The target was a DUF1428 domain-containing protein from Verrucomicrobiota.

Target sequence: MKLPGTYLDGFLLPVPTPKLEEYRQLAQQAAAIWIEHGALHYMETAADDLSTEFCRSFTTAADTKEGETVVFAFAIFADRAARDAANAKIMTDERLKAACPVSNSIFDCKRMAFGGFKAIVNE

Starting minibinder sequence: GLGEYKAVLAKYLQELEDGGDDDFEAIFSALMWALFQLFQASRDNPKVHRLADELFDIVDDAMKDDDDPEKSMPEIIELMRELIEEIEAES

Here is the predicted structure of the unmutated complex.
Amino acid sequence: MKLPGTYLDGFLLPVPTPKLEEYRQLAQQAAAIWIEHGALHYMETAADDLSTEFCRSFTTAADTKEGETVVFAFAIFADRAARDAANAKIMTDERLKAACPVSNSIFDCKRMAFGGFKAIVNE
Amino acid sequence: GLGEYKAVLAKYLQELEDGGDDDFEAIFSALMWALFQLFQASRDNPKVHRLADELFDIVDDAMKDDDDPEKSMPEIIELMRELIEEIEAES
């Protein structure tokens, strides 16, 4: 089954391992906000099997330090216009007062990789 | 453009000016996301880009363990006004 949209925002970030559950709770609240404002799909995933000898690892790509794990997350939208419209609505959602996605008390937000990607294959 | 960021900043600036001590940390939390988004959207505007980064850091520091988190409020308000003016100047 193919993903429902043609555009996504991607997030790759280090999270201190002891703070992963606190991060998950924040992410769960953020997911509700994103979905309500137009994201078709929202997923946060934590590192499970990142060992590699041949490729650059996600551990390296996420600028990970000792004691941290990696989160790979994304929000999927119908297209770029839908993504931009959703982000505009999200910025004024009062729930961000309690559930801001960029909380330095949980993880170092400046080490988060973030950006938009458009689908070039969607099978 | 950056006009929707100007509107969001103006909204939170008004709330900070109207609100009491208990409300400002919640407003700061919401403001951090708007500033992060503005930082990403302003790569081609060096002044807005620098101001968004500076304001994000000051708001973030104000939310951390601090003897007097309200000491940063005048600076935050001034930077928010400066950022709004700079966005307007570029439009």

All structures and outcomes here were computed by a structure prediction model, and none was measured experimentally.

The first candidate combined K11H, Y12W, F39Y and E86Q. On the binder's first helix, Lys11 had formed a salt bridge with target Glu94 near the like-charged Lys97, and Tyr12 had hydrogen-bonded to the backbone of target Met91. Phe39 in the second helix and Glu86 in the fourth had no lasting contact. The candidate ranked better than the starting design and became the reference, the design on which further replacements were made.

His11 lay against target Thr92 and hydrogen-bonded to Glu94, while Trp12 kept the backbone bond and spread over Thr92, Asp93, Glu94 and Lys97. Tyr39 and Gln86 stayed clear of the target. The broader ring and the removal of a positive charge near Lys97 may both have helped, but no replacement could be credited alone.

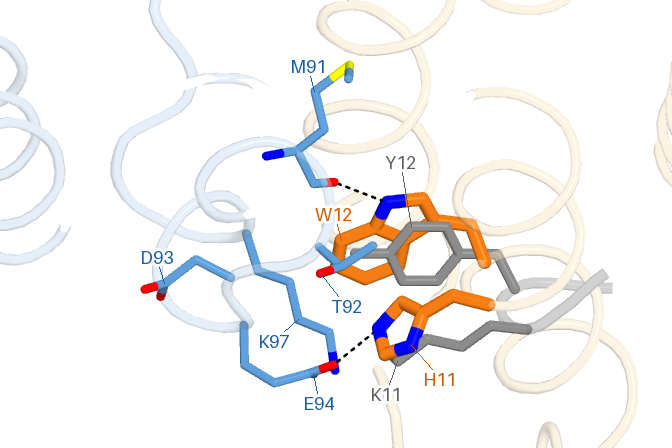
Y12W and K11H beside target Met91, Thr92, Asp93, Glu94 and Lys97, with old side chains gray, new ones orange and target residues blue. Dashes in these pictures mark polar contacts in a single prediction; some don't hold up in repeat predictions, and the text doesn't count them.

Y5F, V8T, H11Y and W33N came next. In the first helix, Tyr5 had touched target Met91, Val8 both Met91 and Thr92, and His11 Thr92 and Glu94. Trp33, in the second helix, had nestled among target Phe11, Trp34, Met91, Pro101, Val102 and Phe114. This combination ranked far worse, and the model could not place it reliably. Putting a small polar amide into that hydrophobic pocket was the likeliest cause, though it was not tested alone.

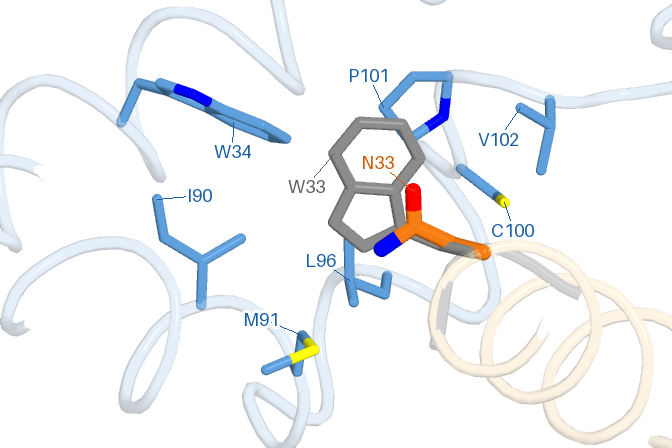
W33N laid onto the earlier design's pose, among target Trp34, Met91, Leu96, Pro101 and Val102.

H11Y was then tried by itself, replacing the histidine that met target Thr92 and Glu94. It ranked worse. Tyrosine reproduced both the packing and the hydrogen bond, so the contacts did not explain the loss.

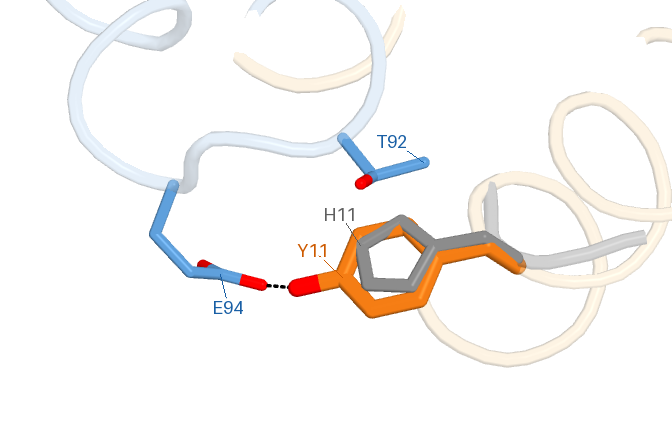
H11Y next to target Thr92 and Glu94.

Q37F replaced a second-helix glutamine that rested against target Met91 and Phe114. The result ranked far worse. Phe37 kept those neighbors and reached target Phe11, but the binder's Trp33 lost Phe11 and Phe114 and touched Cys100 instead. The added ring seemed to compete with the tryptophan for the same space.

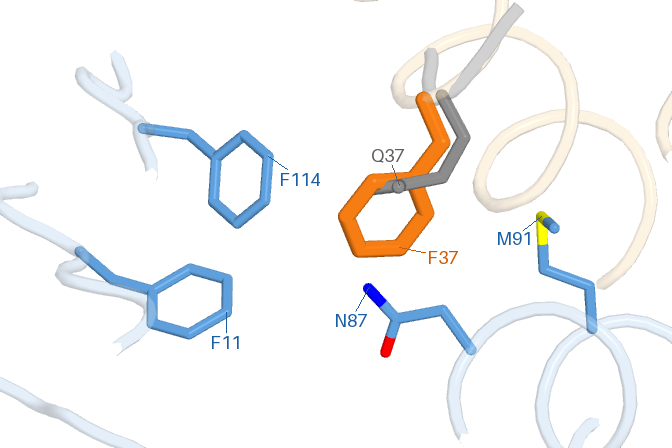
Q37F with target Phe11, Asn87, Met91 and Phe114.

With H11S, the ring adjoining target Thr92 and Glu94 gave way to a short hydroxyl side chain. This candidate ranked far worse. Ser11 made no persistent contact, and the neighboring Trp12 lost its bond to the Met91 backbone along with its packing against Thr92 and Asp93. Serine was probably too short to support this edge of the interface.

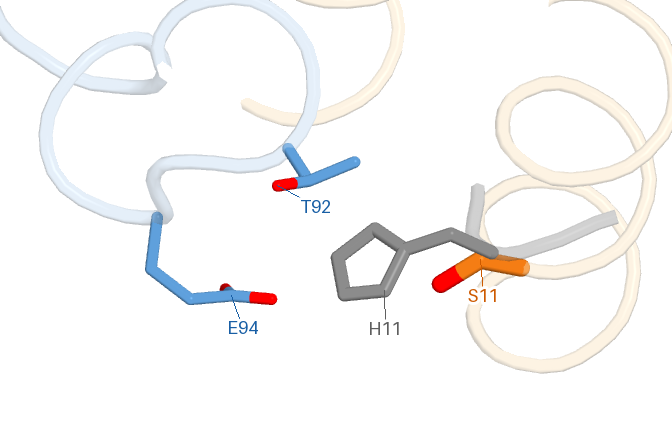
H11S near target Thr92 and Glu94.

Another candidate carried E4M, V8L, W33Y and Q37R. Glu4, in the first helix, had only grazed target Ala88 and Met91, and Val8 had touched Met91 and Thr92. Trp33 had filled the hydrophobic pocket, with Gln37 beside it against Met91 and Phe114. Together the replacements ranked far worse and gave no dependable binding arrangement. A smaller ring in the pocket and a long, charged neighbor could each have been responsible.

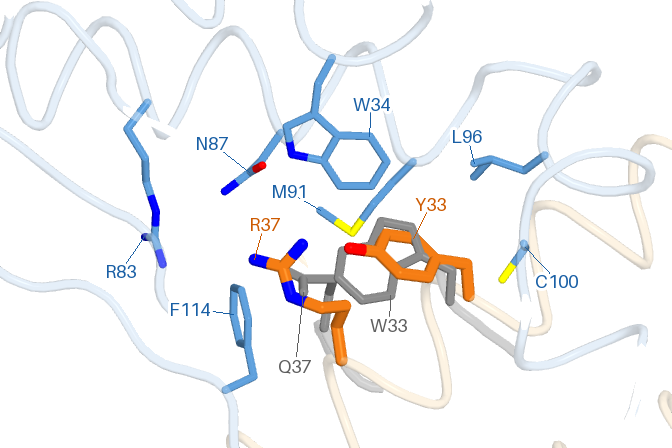
W33Y and Q37R amid target Trp34, Arg83, Asn87, Met91, Leu96 and Phe114.

A41Q lengthened a second-helix residue that had made no regular contact with the target. It ranked better and was adopted as the reference. Gln41 merely brushed target Arg80. Elsewhere, the binder's Asp23 and Glu25 came against Lys97 and its Glu4 approached the like-charged Asp84, while His11 lost its bond to Glu94 and Trp12 lost Asp93 and Lys97. A neutral polar side chain was a reasonable neighbor for arginine, but these mixed changes offered no clear reason for the gain.

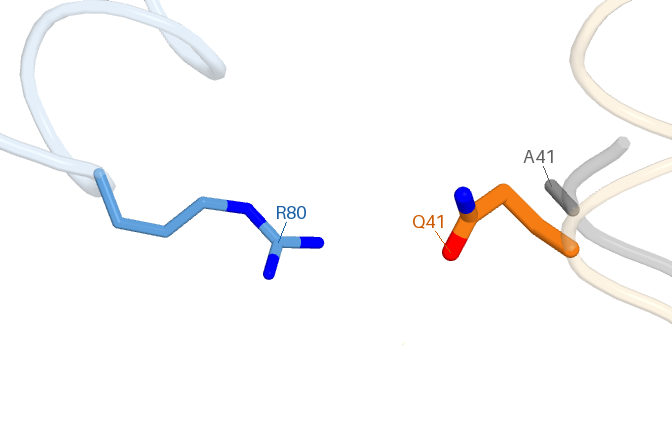
A41Q with target Arg80.

W12N exchanged the first-helix tryptophan, then bonded to the backbone of target Met91 and lying over Thr92 and Glu94, for asparagine. The design ranked far worse, with no trustworthy position on the target. Asparagine can also donate a hydrogen bond, but it presumably lacked the reach and the broad face needed here.

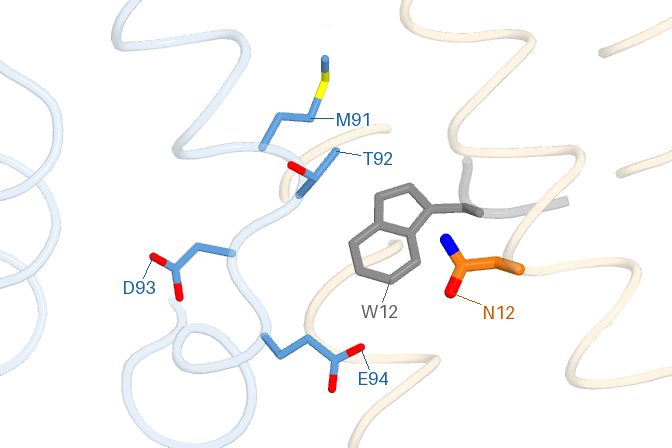
W12N beside target Met91, Thr92, Asp93 and Glu94.

Y5F, W12Y, F36Y and Q41D were made together. Tyr5 and Trp12 had both engaged target Met91, the tryptophan also covering Thr92 and Glu94. In the second helix, Phe36 had sat against target Val102, Met112 and Phe114, and Gln41 had skimmed Arg80. The set ranked far worse.

Much of the interface nevertheless survived. Phe5 still touched Met91, Tyr12 kept the backbone bond but not the Glu94 contact, and Tyr36 retained its neighbors while adding a bond to the Met112 backbone. Asp41 did not pair with Arg80, and the binder's Asp23 lost its salt bridge to Lys97, although Glu15 gained one. Nothing here clearly accounted for so large a drop.

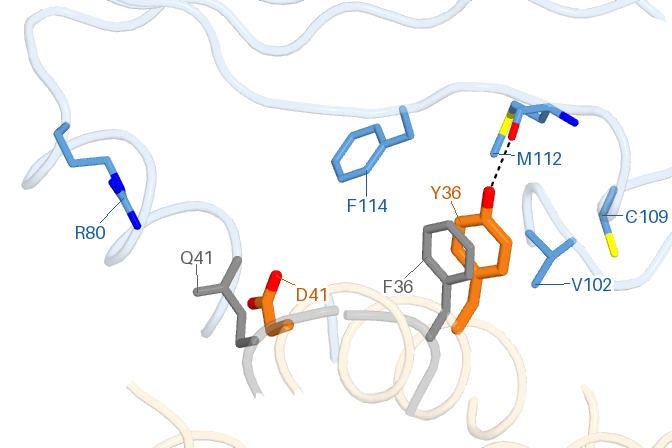
F36Y and Q41D with target Arg80, Val102, Met112 and Phe114.

The following candidate contained E4L, H11R, E15L and A34L. Along the first helix, Glu4 and Glu15 had been near the like-charged target residues Asp84 and Glu94, respectively, and His11 had touched Thr92. Ala34, in the second helix, had lain against Met91. It ranked far worse, and its placement was uncertain. Any relief of charge repulsion may have been outweighed by crowding Met91 with leucine or by restoring a positive charge at position 11.

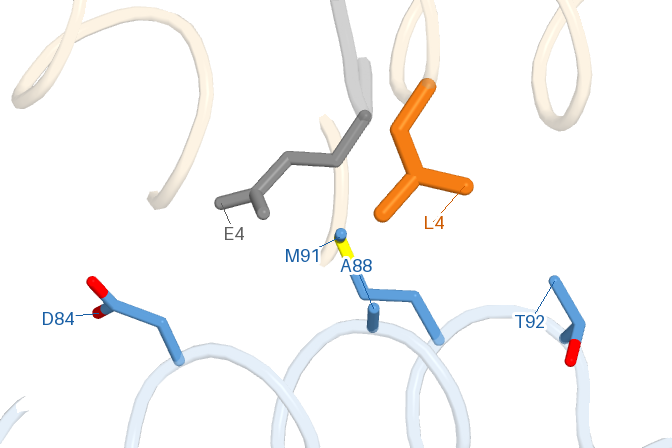
E4L near target Asp84, Ala88, Met91 and Thr92.

E4N, V8A, W12F and F36M altered the glutamate near target Asp84, the valine and tryptophan on Met91 and Thr92, and the phenylalanine against Val102, Met112 and Phe114. The outcome ranked far worse, and the binder settled differently. Asn4 touched target Ala88 and Ala8 kept only Met91. Phe12, with no side-chain hydrogen-bond donor, hardly reached Met91, and Met36 lost Phe114. Thinner packing on both helices probably outweighed new polar links from the binder's Glu15 to Lys97 and Gln41 to Arg80.

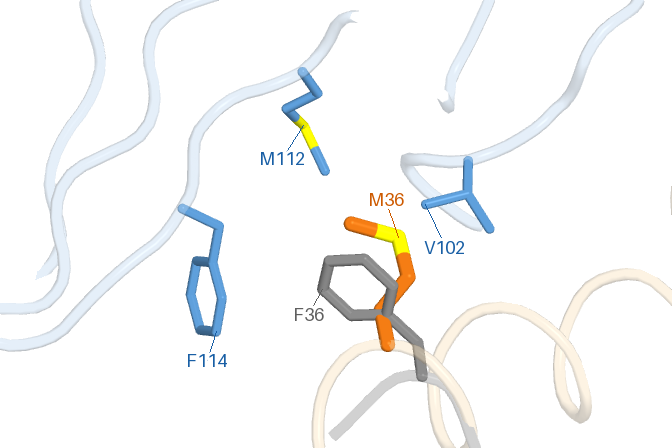
F36M against target Val102, Met112 and Phe114.

V8P put proline into the first helix, where valine had contacted target Met91 and Thr92. This candidate ranked better and took over as the reference. Pro8 touched only Met91, but His11 regained its bond to Glu94, Trp12 recovered Asp93, and Glu15 formed a salt bridge with Lys97 as Asp23 lost its own. The binder's Glu4 also moved out of range of target Asp84. Proline usually disrupts a helix, yet here its compact ring or a small backbone adjustment may have seated the neighboring residues more favorably.

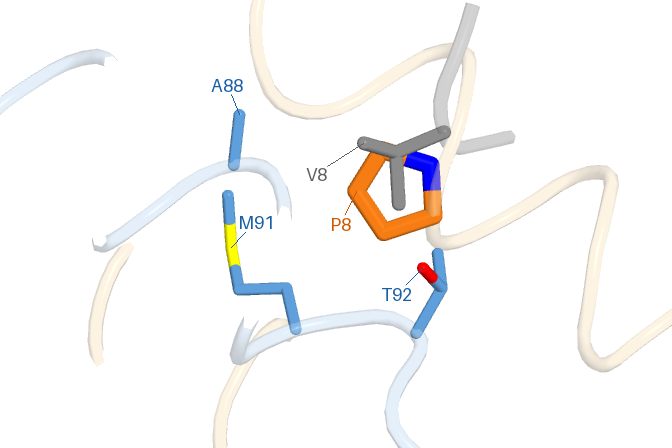
V8P beside target Ala88, Met91 and Thr92.

Q37F was tried on this new background, in which Gln37 hydrogen-bonded to target Asn87 and leaned on Phe114. It again ranked far worse. Phe37 touched Met91 and Phe114 but could not make the hydrogen bond, and Trp33 lost its own bond to Asn87 while picking up Cys100. In both backgrounds, a ring here appeared to disturb the tryptophan.

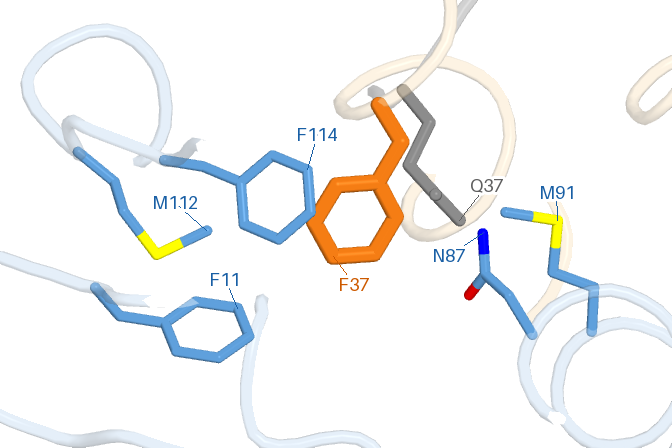
Q37F among target Phe11, Asn87, Met91, Met112 and Phe114.

A34E introduced a charge where the binder's small second-helix alanine had met target Met91. The variant ranked far worse, and no credible complex emerged. Glutamate was likely too large and too polar to be buried against methionine.

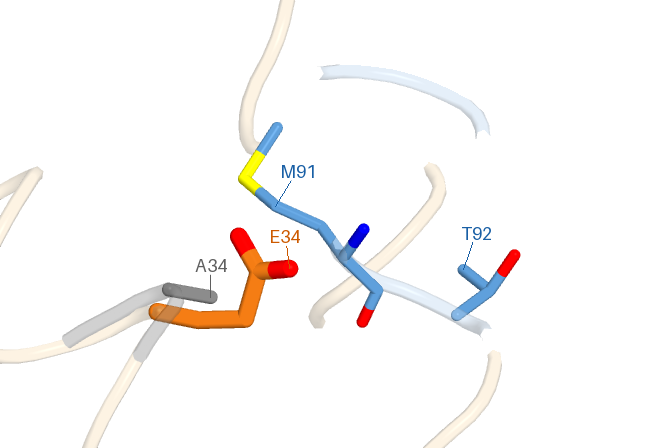
A34E laid onto the earlier design's pose, next to target Met91 and Thr92.

E15D, A26I, I27F and M32R formed the next candidate. Glu15 had made a salt bridge to target Lys97. In the second helix, Ala26 had rested on that lysine, Ile27 had just reached it, and Met32 had lightly contacted target Cys100, Val102 and Asn104. This group ranked far worse and could not be positioned with confidence. A shorter acid, extra bulk around Lys97 and a charge near Val102 were all plausible liabilities that could not be separated.

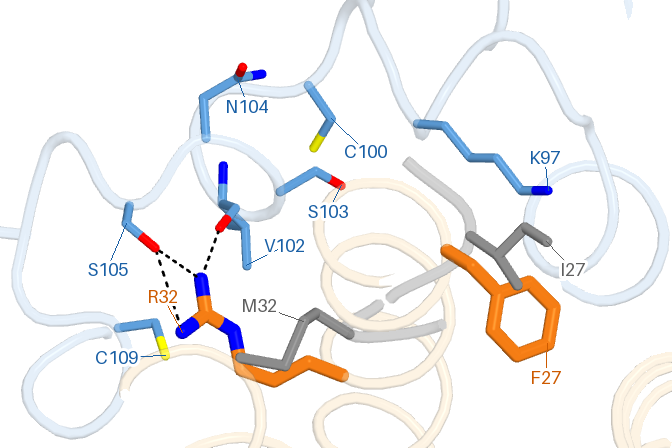
M32R and I27F with target Lys97, Cys100, Val102 and Asn104.

W33F changed only the pocket tryptophan, which touched target Phe11, Trp34, Met91, Leu96, Pro101, Val102 and Phe114 and hydrogen-bonded to Asn87. It ranked far worse. Phe33 stayed in the pocket and added Ile90, but lost Phe11, Phe114 and the Asn87 bond, while the binder's Ala34 parted from Met91. An aromatic ring alone was apparently insufficient, and the indole's size and its NH probably both mattered.

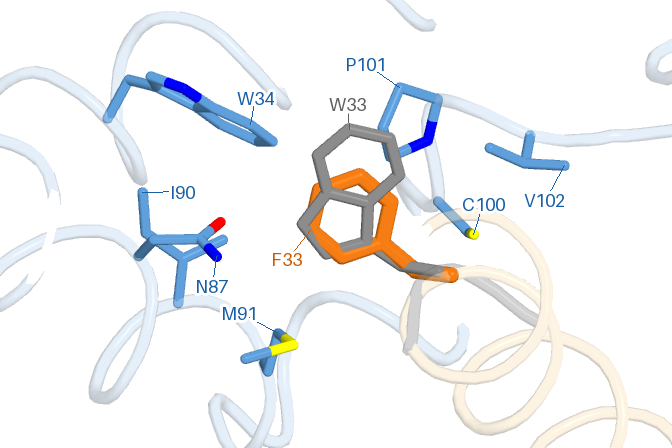
W33F surrounded by target Trp34, Asn87, Ile90, Met91, Pro101 and Val102.

P74G affected a fourth-helix proline that did not engage the target. The candidate ranked about the same, and the reference was retained. Glycine made no contact either, consistent with a position away from the interface.

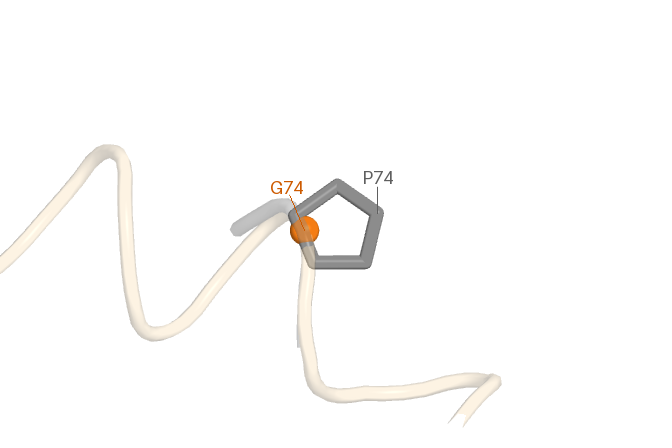
P74G, with no target residue close enough to be drawn.

P8R, A26G, F36L and Q40S were also combined. Pro8 had touched target Met91, Ala26 had touched Lys97, and Phe36 had covered Val102, Met112 and Phe114. Gln40, further along the second helix, had lain against Phe114 and hydrogen-bonded to its backbone. The candidate ranked far worse, and the binder moved on the target. Arg8, Gly26 and Ser40 held no stable contacts, Leu36 sat against target Cys109 and Lys110 instead, and Tyr5 and His11 lost their partners. Weakening several supports at once probably let the binder slide.

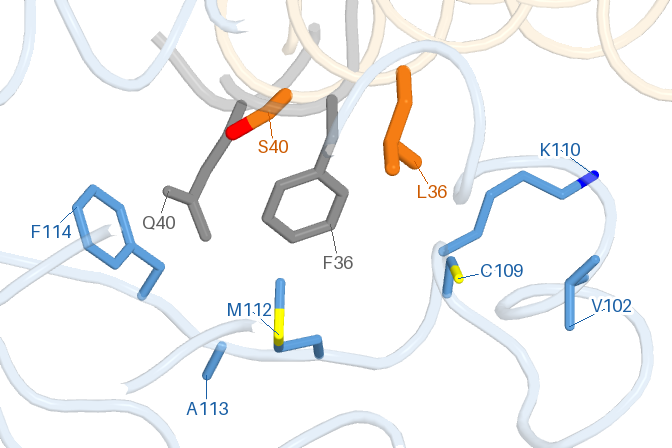
F36L and Q40S near target Val102, Cys109, Lys110, Met112 and Phe114.

The best design overall was the V8P candidate, which also carried K11H, Y12W, F39Y, A41Q and E86Q. It ranked far better than the start, and its interface was predicted with confidence.

Final sequence: GLGEYKAPLAHWLQELEDGGDDDFEAIFSALMWALFQLYQQSRDNPKVHRLADELFDIVDDAMKDDDDPEKSMPEIIELMRELIEQIEAES

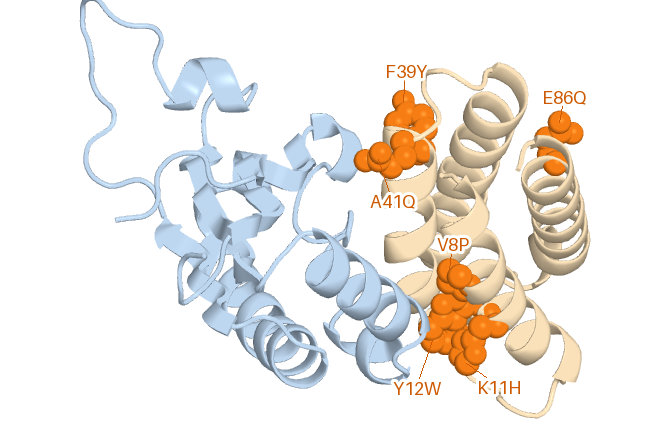
The final complex, with the target pale blue, the binder pale orange and the side chains that differ from the start as orange spheres.

The predictions favored a binder whose second helix placed Trp33 in the target's hydrophobic pocket, bonded to Asn87. Around it they favored a small Ala34 against Met91, an aromatic Phe36 over Val102, Met112 and Phe114, and polar Gln37 and Gln40 bonding to Asn87 and the Phe114 backbone, with glutamine preferred to alanine at position 41. On the first helix, Tyr5 and a compact Pro8 covered target Met91, while His11 and the large hydrogen-bond donor Trp12 held the stretch from Met91 to Glu94. At the rim, the binder's Glu15 paired with Lys97, Asp53 and Asp57 with Lys110, and Asp60 with Asn104, although none of these was tested alone. The changes to avoid, for predicted binding, were shrinking either tryptophan, putting serine or tyrosine at position 11, placing an acid at position 34, and adding a phenylalanine ring at position 37.